The binder covered a largely hydrophobic surface near the start of the target chain, formed by short helices and a lysine-bearing loop. The target was an RXLR effector family protein from Phytophthora infestans, and the binder was a 63-residue minibinder with two helices joined by a loop.

Target sequence: MLQAFKTVYGERALASLLYEAKGKLDPKKTAETLKSELYAEWFERRISERNFFSGAFNIQRSQATAVDKRIRGEYVNVAFQKHKLKKEATTLGIAV

Starting binder: NHLSPAQRRSLRNHRMARRLIRILIREVKEDPKEGSEKFLRKLQRIVASLERDVEALEELDAQ

Co-folded model of the target and the binder:
Amino acid sequence: MLQAFKTVYGERALASLLYEAKGKLDPKKTAETLKSELYAEWFERRISERNFFSGAFNIQRSQATAVDKRIRGEYVNVAFQKHKLKKEATTLGIAV
Amino acid sequence: NHLSPAQRRSLRNHRMARRLIRILIREVKEDPKEGSEKFLRKLQRIVASLERDVEALEELDAQ
């Protein structure tokens, strides 16, 4: 489903749809699961704040709308927590 | 076999995208929240577009 929608509409449109679903659908349902999967794909692709618009959305920074920037902000927070958890796991492994 | 390989891939992708939007529409209707009506109207516009595209490809495939 995720890849099919990306193929028909593009990654930016998919991300916008899943972001708009925030607060309008149950977090345990389809839209939140797919958004988490999309953010995980971006994390594995090493998408960061610096390269977000070109890397994830294939747009220039000057083309980004307010919604595009909100999505970047949400993703960057998720990516920061993922990095923090990895760092904490490494430290605990060393200490044990 | 009246569709090209590219058109058949397109039909499959449109059908799967339609399934996603139908699932989201069902989920919104099962548990409406503040702002859901505007979001539901957007989903309904998207699914209507996908249904037209699927119908056109299916009609072509049936020839």

All structures and effects on binding described here came from computation, not experiment. Each mutant was built from the current lead, the best design up to that point, and compared with it. Mutations always refer to the binder, and target residues are marked as such.

## Mutant 1: H14→V/I46→M

H14, on the first helix, lay against target V8, and I46, on the second, against target Y9. After H14→V/I46→M, the predicted affinity was about the same. V14 only grazed target V8, while the longer M46 reached target F5 and L17 as well as Y9. A loss and a gain may have cancelled, and the starting design remained the lead.

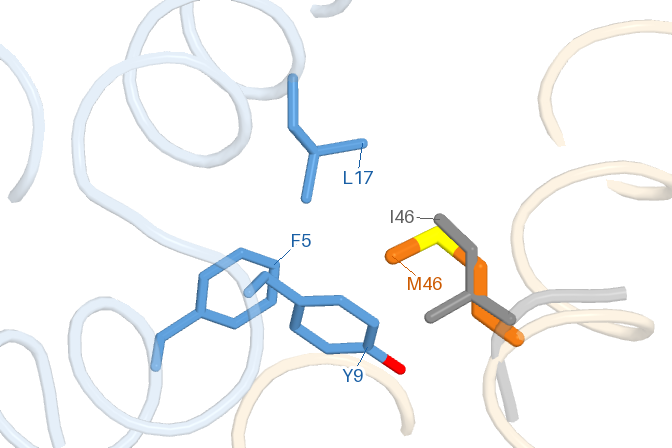
I46→M beside target F5, Y9 and L17, with the old side chain gray, the new one orange and target residues blue. Dashes in these pictures mark polar contacts in a single prediction; the text follows the consensus of the predictions, so the two can differ.

## Mutant 2: L20→M

L20, on the first helix, sat among target M1, F5 and L34. Binding-wise, the L20→M variant was predicted to be improved. Methionine touched the same residues, so the contacts alone did not explain the gain, although its flexible, unbranched chain may have fitted this hydrophobic patch better. This mutant became the current lead.

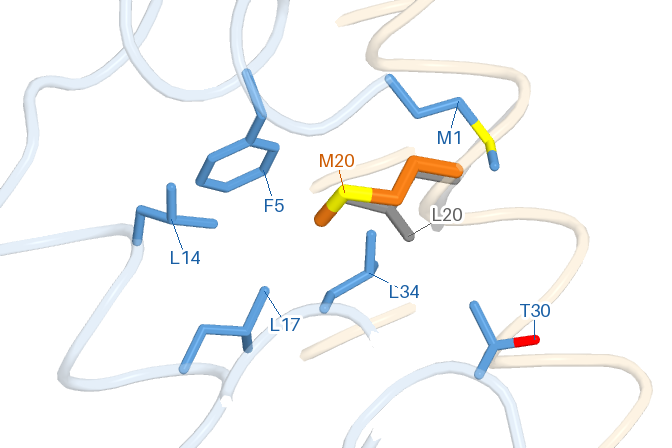
L20→M among target M1, F5, L14, L17, T30 and L34.

## Mutant 3: M20→L/F39→Y/L60→A

M20 occupied that patch, F39 on the second helix rested on target L17, E20, A21 and K24, and L60 had no lasting contact with the target. In the model, M20→L/F39→Y/L60→A tended to leave binding alone. L20 kept the same partners, A60 stayed out of the interface, and binder R19 picked up target M1. Y39 added a hydrogen bond to the backbone of target L17, which may have offset the return to the less favorable leucine. None of these mutations was kept.

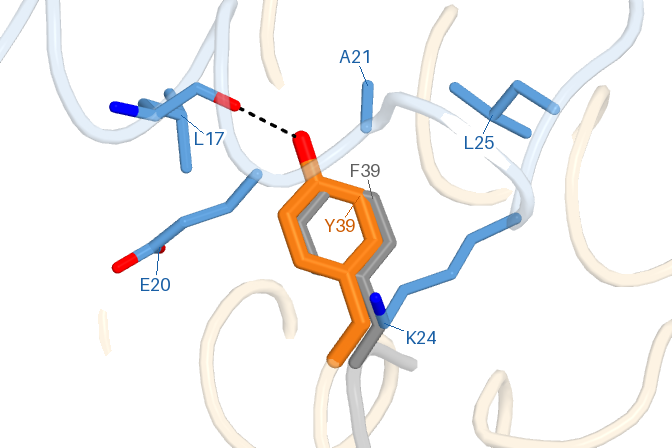
F39→Y with target L17, E20, A21, K24 and L25.

## Mutant 4: N13→Y/F39→Y/K42→H

N13, on the first helix, touched target A4 and T7. On the second helix, F39 covered the area around target A21, and K42 formed a salt bridge with target E20. As a result of N13→Y/F39→Y/K42→H, predicted affinity decreased sharply, and the binder could not be placed reliably. Since Y39 had been tolerated in mutant 3, the likelier causes were crowding by Y13 or the shorter, mostly uncharged histidine failing to sustain the salt bridge.

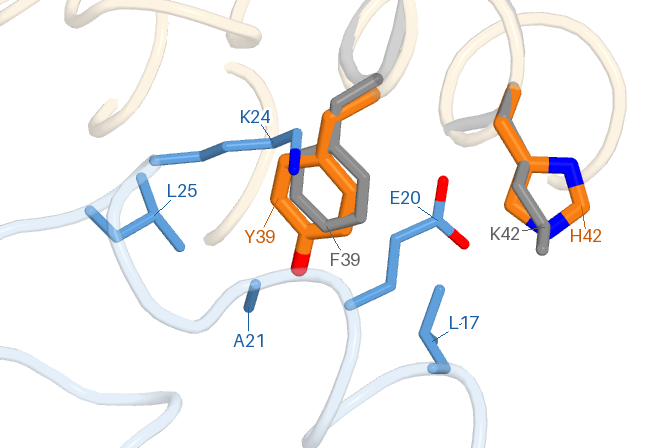
F39→Y and K42→H laid onto the earlier design's pose, with target L17, E20, A21, K24 and L25.

## Mutant 5: E34→N/I46→Y/S49→N

E34, in the binder's loop, brushed target K24, while I46 leaned on target Y9 and S49 skimmed it. After E34→N/I46→Y/S49→N, the computed affinity was lower. N34 grazed target K29, and N49 stayed marginal. Y46 spread over target F5, Y9 and L17, and binder K42 and L43 gained packing too. The added contacts did not account for the decline, though removing an acid near target lysines may have contributed. The lead was unchanged.

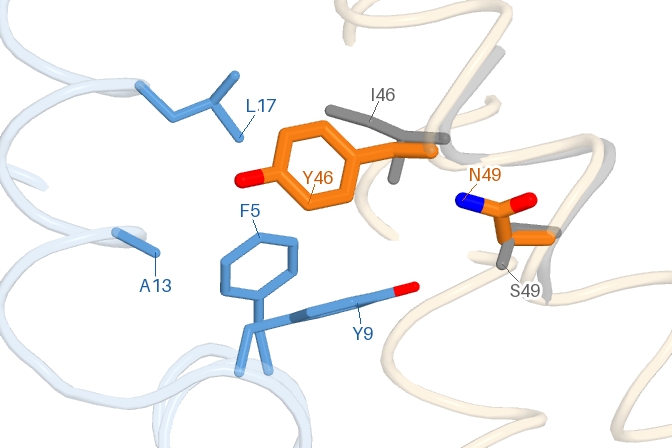
I46→Y and S49→N near target F5, Y9, A13 and L17.

## Mutant 6: L24→F/F39→Y

L24, on the first helix, met target T30 and A31, and F39 lay on target L17, E20, A21 and K24. Binding-wise, the L24→F/F39→Y variant was modelled as improved. F24 kept the leucine's partners and extended to target L17, L18, L25 and L34, apparently filling a hydrophobic pocket more completely. Y39 again bonded to the backbone of target L17 and also touched target L25, which binder K33 released. This comparison could not divide the credit, and both mutations joined M20 in the current lead.

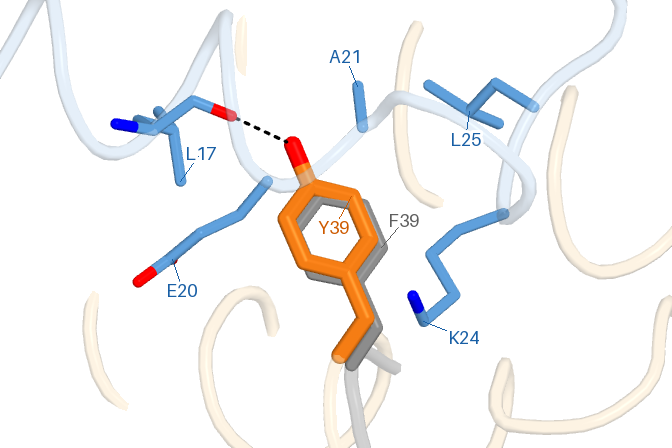
F39→Y alongside target L17, E20, A21, K24 and L25.

## Mutant 7: N1→H/M16→D/V28→N

N1, at the binder's tip, made no stable contact. On the first helix, M16 touched target M1 and A4, and V28 touched target L25. The combination N1→H/M16→D/V28→N tended to improve predicted binding.

H1 remained uninvolved. D16 kept the methionine's partners and added a hydrogen bond to the backbone of target M1, while N28 exchanged its hydrophobic contact for a hydrogen bond to the backbone of target K24. Binder S36 settled against target K24, and F24 lost target L17. Short polar side chains plausibly suited exposed backbone at the edges of the site, but no mutation was tested alone. All three were carried forward.

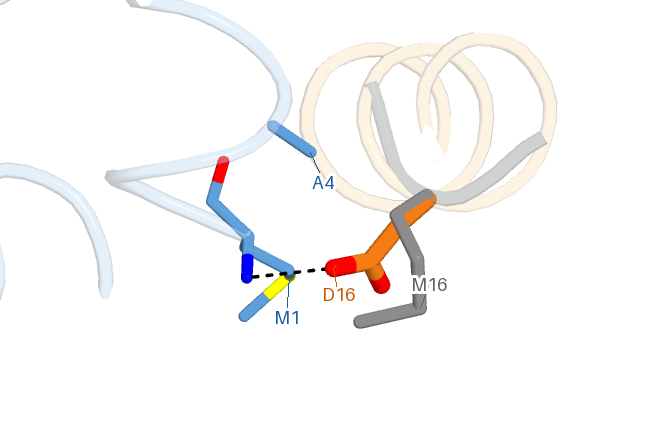
M16→D next to target M1 and A4.

## Mutant 8: S36→A/S49→P

Both serines belonged to the second helix, with S36 against target K24 and S49 just reaching target Y9. As a result of S36→A/S49→P, computed affinity fell steeply. A36 hardly met target K24, P49 had no persistent contact, and binder N28 traded its hydrogen bond for packing on target L25. Proline lacks the amide hydrogen that a helix needs and may have distorted this one, although A36 could have shared the cost.

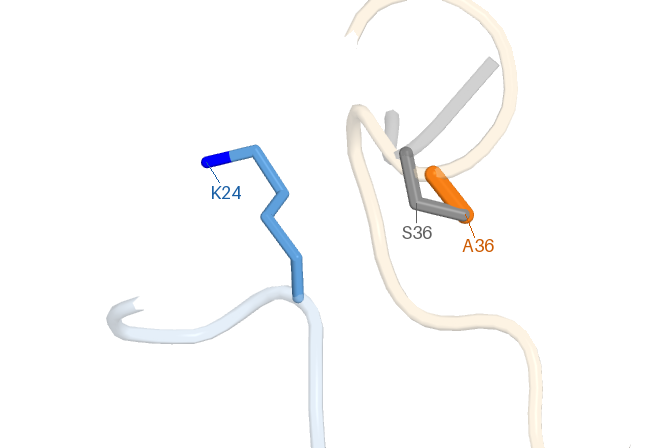
S36→A beside target K24.

## Mutant 9: F24→Y/K42→R/L50→E

F24 sat in its pocket, K42 touched target L17 and paired with target E20, and L50 on the second helix covered target Y9. After F24→Y/K42→R/L50→E, the predicted affinity was far lower, and no dependable binding mode emerged. A hydroxyl in a hydrophobic pocket and a charge against an aromatic ring were both plausible liabilities. Arginine preserved the positive charge, but its own effect could not be separated.

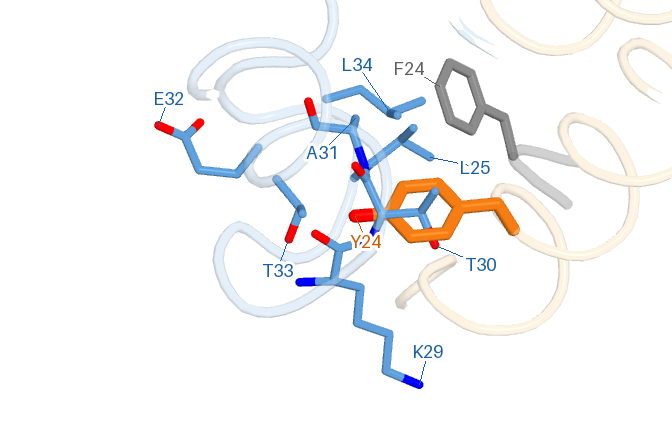
F24→Y laid onto the earlier design's pose, with target L25, K29, T30, A31, E32, T33 and L34.

## Mutant 10: S49→F

S49 made only glancing contact with target Y9. Binding-wise, the S49→F variant was predicted to be impaired. Despite its size, phenylalanine still only skimmed that tyrosine, and binder K42 lost its contact with target L17. The ring apparently found nothing to fill, though the contacts gave no clear cause for the decline. Serine stayed.

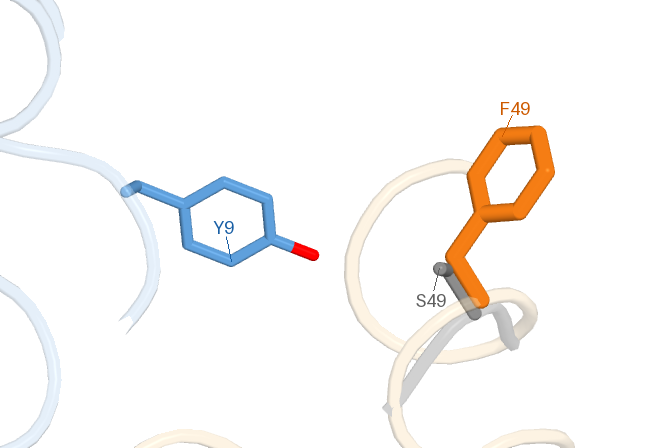
S49→F near target Y9.

## Mutant 11: Y39→F

Y39 rested on target L17, E20, A21, K24 and L25 and donated a hydrogen bond to the backbone of target L17. Y39→F, which removed only the hydroxyl, tended to worsen computed binding. The ring kept its partners, but that bond vanished, as did the binder's N28 hydrogen bond and S36 contact with target K24. This single mutation isolated the hydroxyl's value and suggested that it also steadied neighboring contacts. Tyrosine was retained.

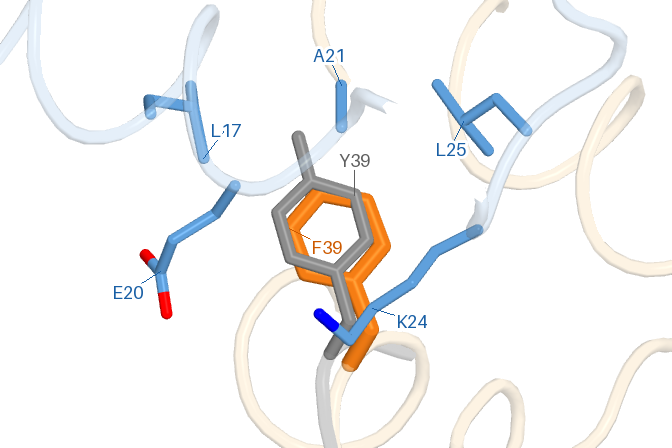
Y39→F with target L17, E20, A21, K24 and L25.

## Mutant 12: E27→V

E27, late in the first helix, lay along target K29 and hydrogen-bonded to target T30. As a result of E27→V, predicted affinity dropped greatly, and the model found no convincing arrangement for the complex. Valine is short, nonpolar and less suited to helices, so it probably removed an important polar anchor. Glutamate stayed in the lead.

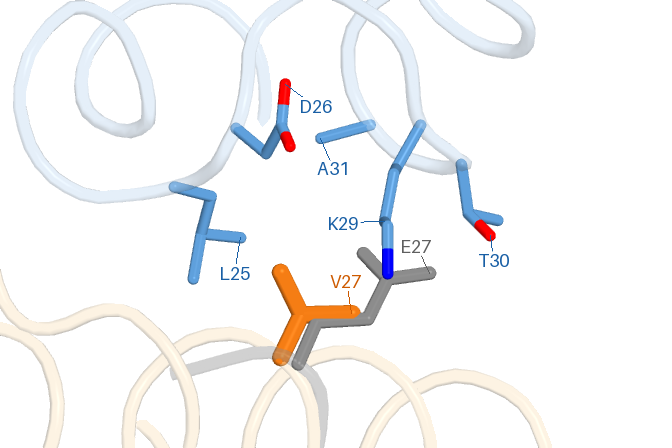
E27→V laid onto the earlier design's pose, with target L25, D26, K29, T30 and A31.

## Mutant 13: G35→S/L50→H

G35, in the binder's loop, lightly touched target K24, and L50 sat against target Y9. After G35→S/L50→H, the computed affinity was much lower, with the binder's position left uncertain. Serine may have strained a turn that relied on glycine's flexibility. Alternatively, a polar replacement for L50, also present in mutant 9, may have covered the target tyrosine poorly.

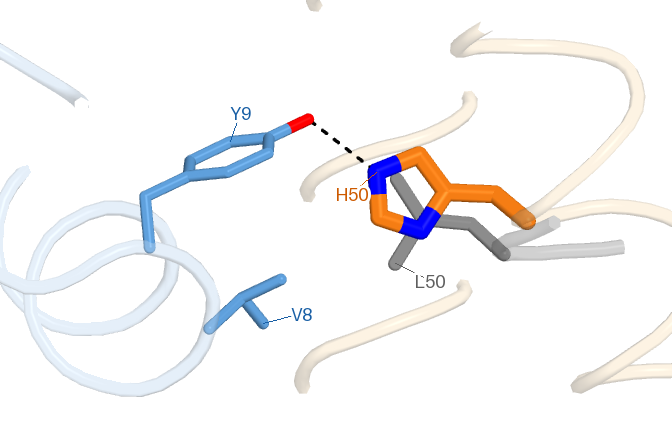
L50→H near target V8 and Y9.

## Mutant 14: K42→A/I46→V

K42 contacted target L17 and formed the salt bridge with target E20, and I46 met target Y9 one helical turn away. Binding-wise, the K42→A/I46→V variant was predicted to be severely impaired, and it lacked a trustworthy docked structure. Both side chains had been shortened, which probably weakened the second helix's hold. Every replacement of K42 had coincided with an uncertain complex, but always alongside other mutations.

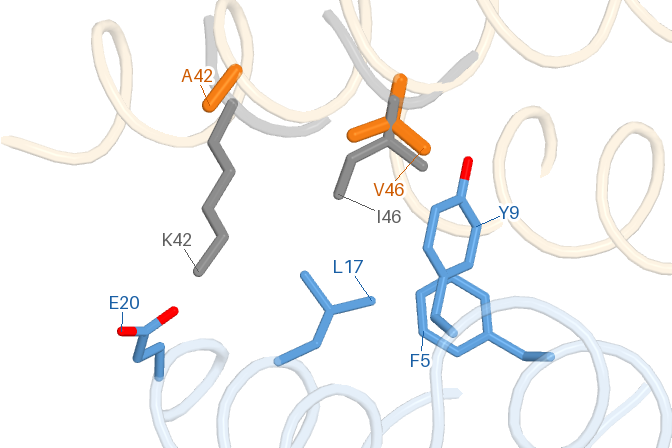
K42→A and I46→V laid onto the earlier design's pose, with target F5, Y9, L17 and E20.

## Mutant 15: D16→E/M20→R/Y39→F

D16 and Y39 bonded to the backbone of target M1 and L17, respectively, and M20 nestled among target M1, F5 and L34. D16→E/M20→R/Y39→F tended to worsen predicted binding drastically, leaving no reliable placement. Y39→F alone had cost less, so the other mutations probably added to the damage. Arginine's charge in a hydrophobic patch was the chief suspect, though the longer E16 may also have misplaced its carboxylate.

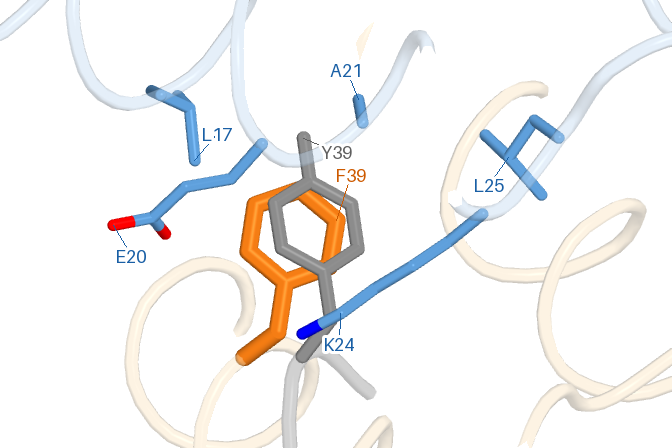
Y39→F amid target L17, E20, A21, K24 and L25.

## Mutant 16: K33→F

K33, in the binder's loop, ran along target G23, K24 and L25. As a result of K33→F, modelled affinity decreased. The ring moved to target A21 and K22. Binder F24 and L43 gained target L17, but F24 lost target L25, E27 lost target K29, and N28 lost its hydrogen bond. The rigid ring seemed to disturb a loop-to-loop fit that flexible lysine allowed, and it was not kept.

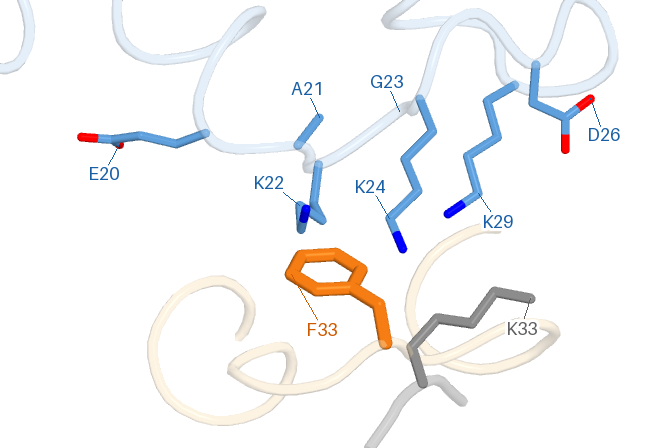
K33→F with target E20, A21, K22, G23, K24, D26 and K29.

## What the target wanted from a binder

The best design was mutant 7, carrying N1→H/M16→D/L20→M/L24→F/V28→N/F39→Y. Its interface was modelled with confidence, and it was predicted to bind far better than the starting design.

Final binder: HHLSPAQRRSLRNHRDARRMIRIFIRENKEDPKEGSEKYLRKLQRIVASLERDVEALEELDAQ

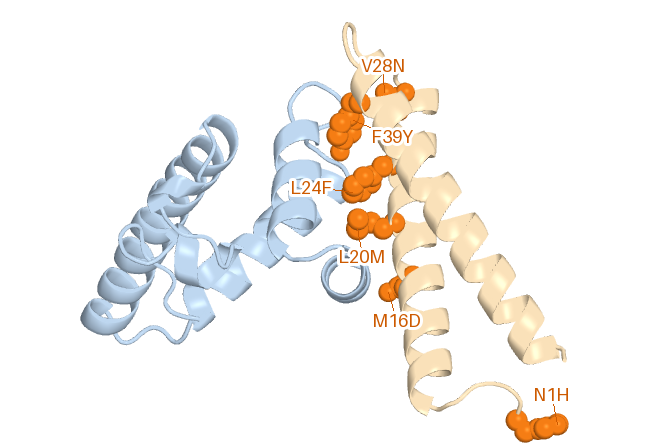
The whole final complex, with the target pale blue, the binder pale orange and side chains that differ from the start as orange spheres.

The predictions favored a hydrophobic center, with binder M20 against target M1, F5 and L34, F24 in the pocket around target L18 and L25, and I46 and L50 over target Y9. Around it they favored well-placed polar groups: binder E27 bonding to target T30, Y39 reaching the backbone of target L17, and flexible K33 along the target loop. Single mutations supported the choices at positions 20, 27, 33 and 39. The case for the others, as for D16 and N28 on the target backbone and K42 opposite target E20, rested on combined mutations.

The predictions disfavored phenylalanine at binder positions 33 and 49 and the loss of hydrogen bonds at 27 and 39. Less directly, they argued against polar or charged groups at 20, 24 and 50, proline within the second helix, and trimming positions 42 and 46 together. Extra contacts alone did not ensure better predicted binding.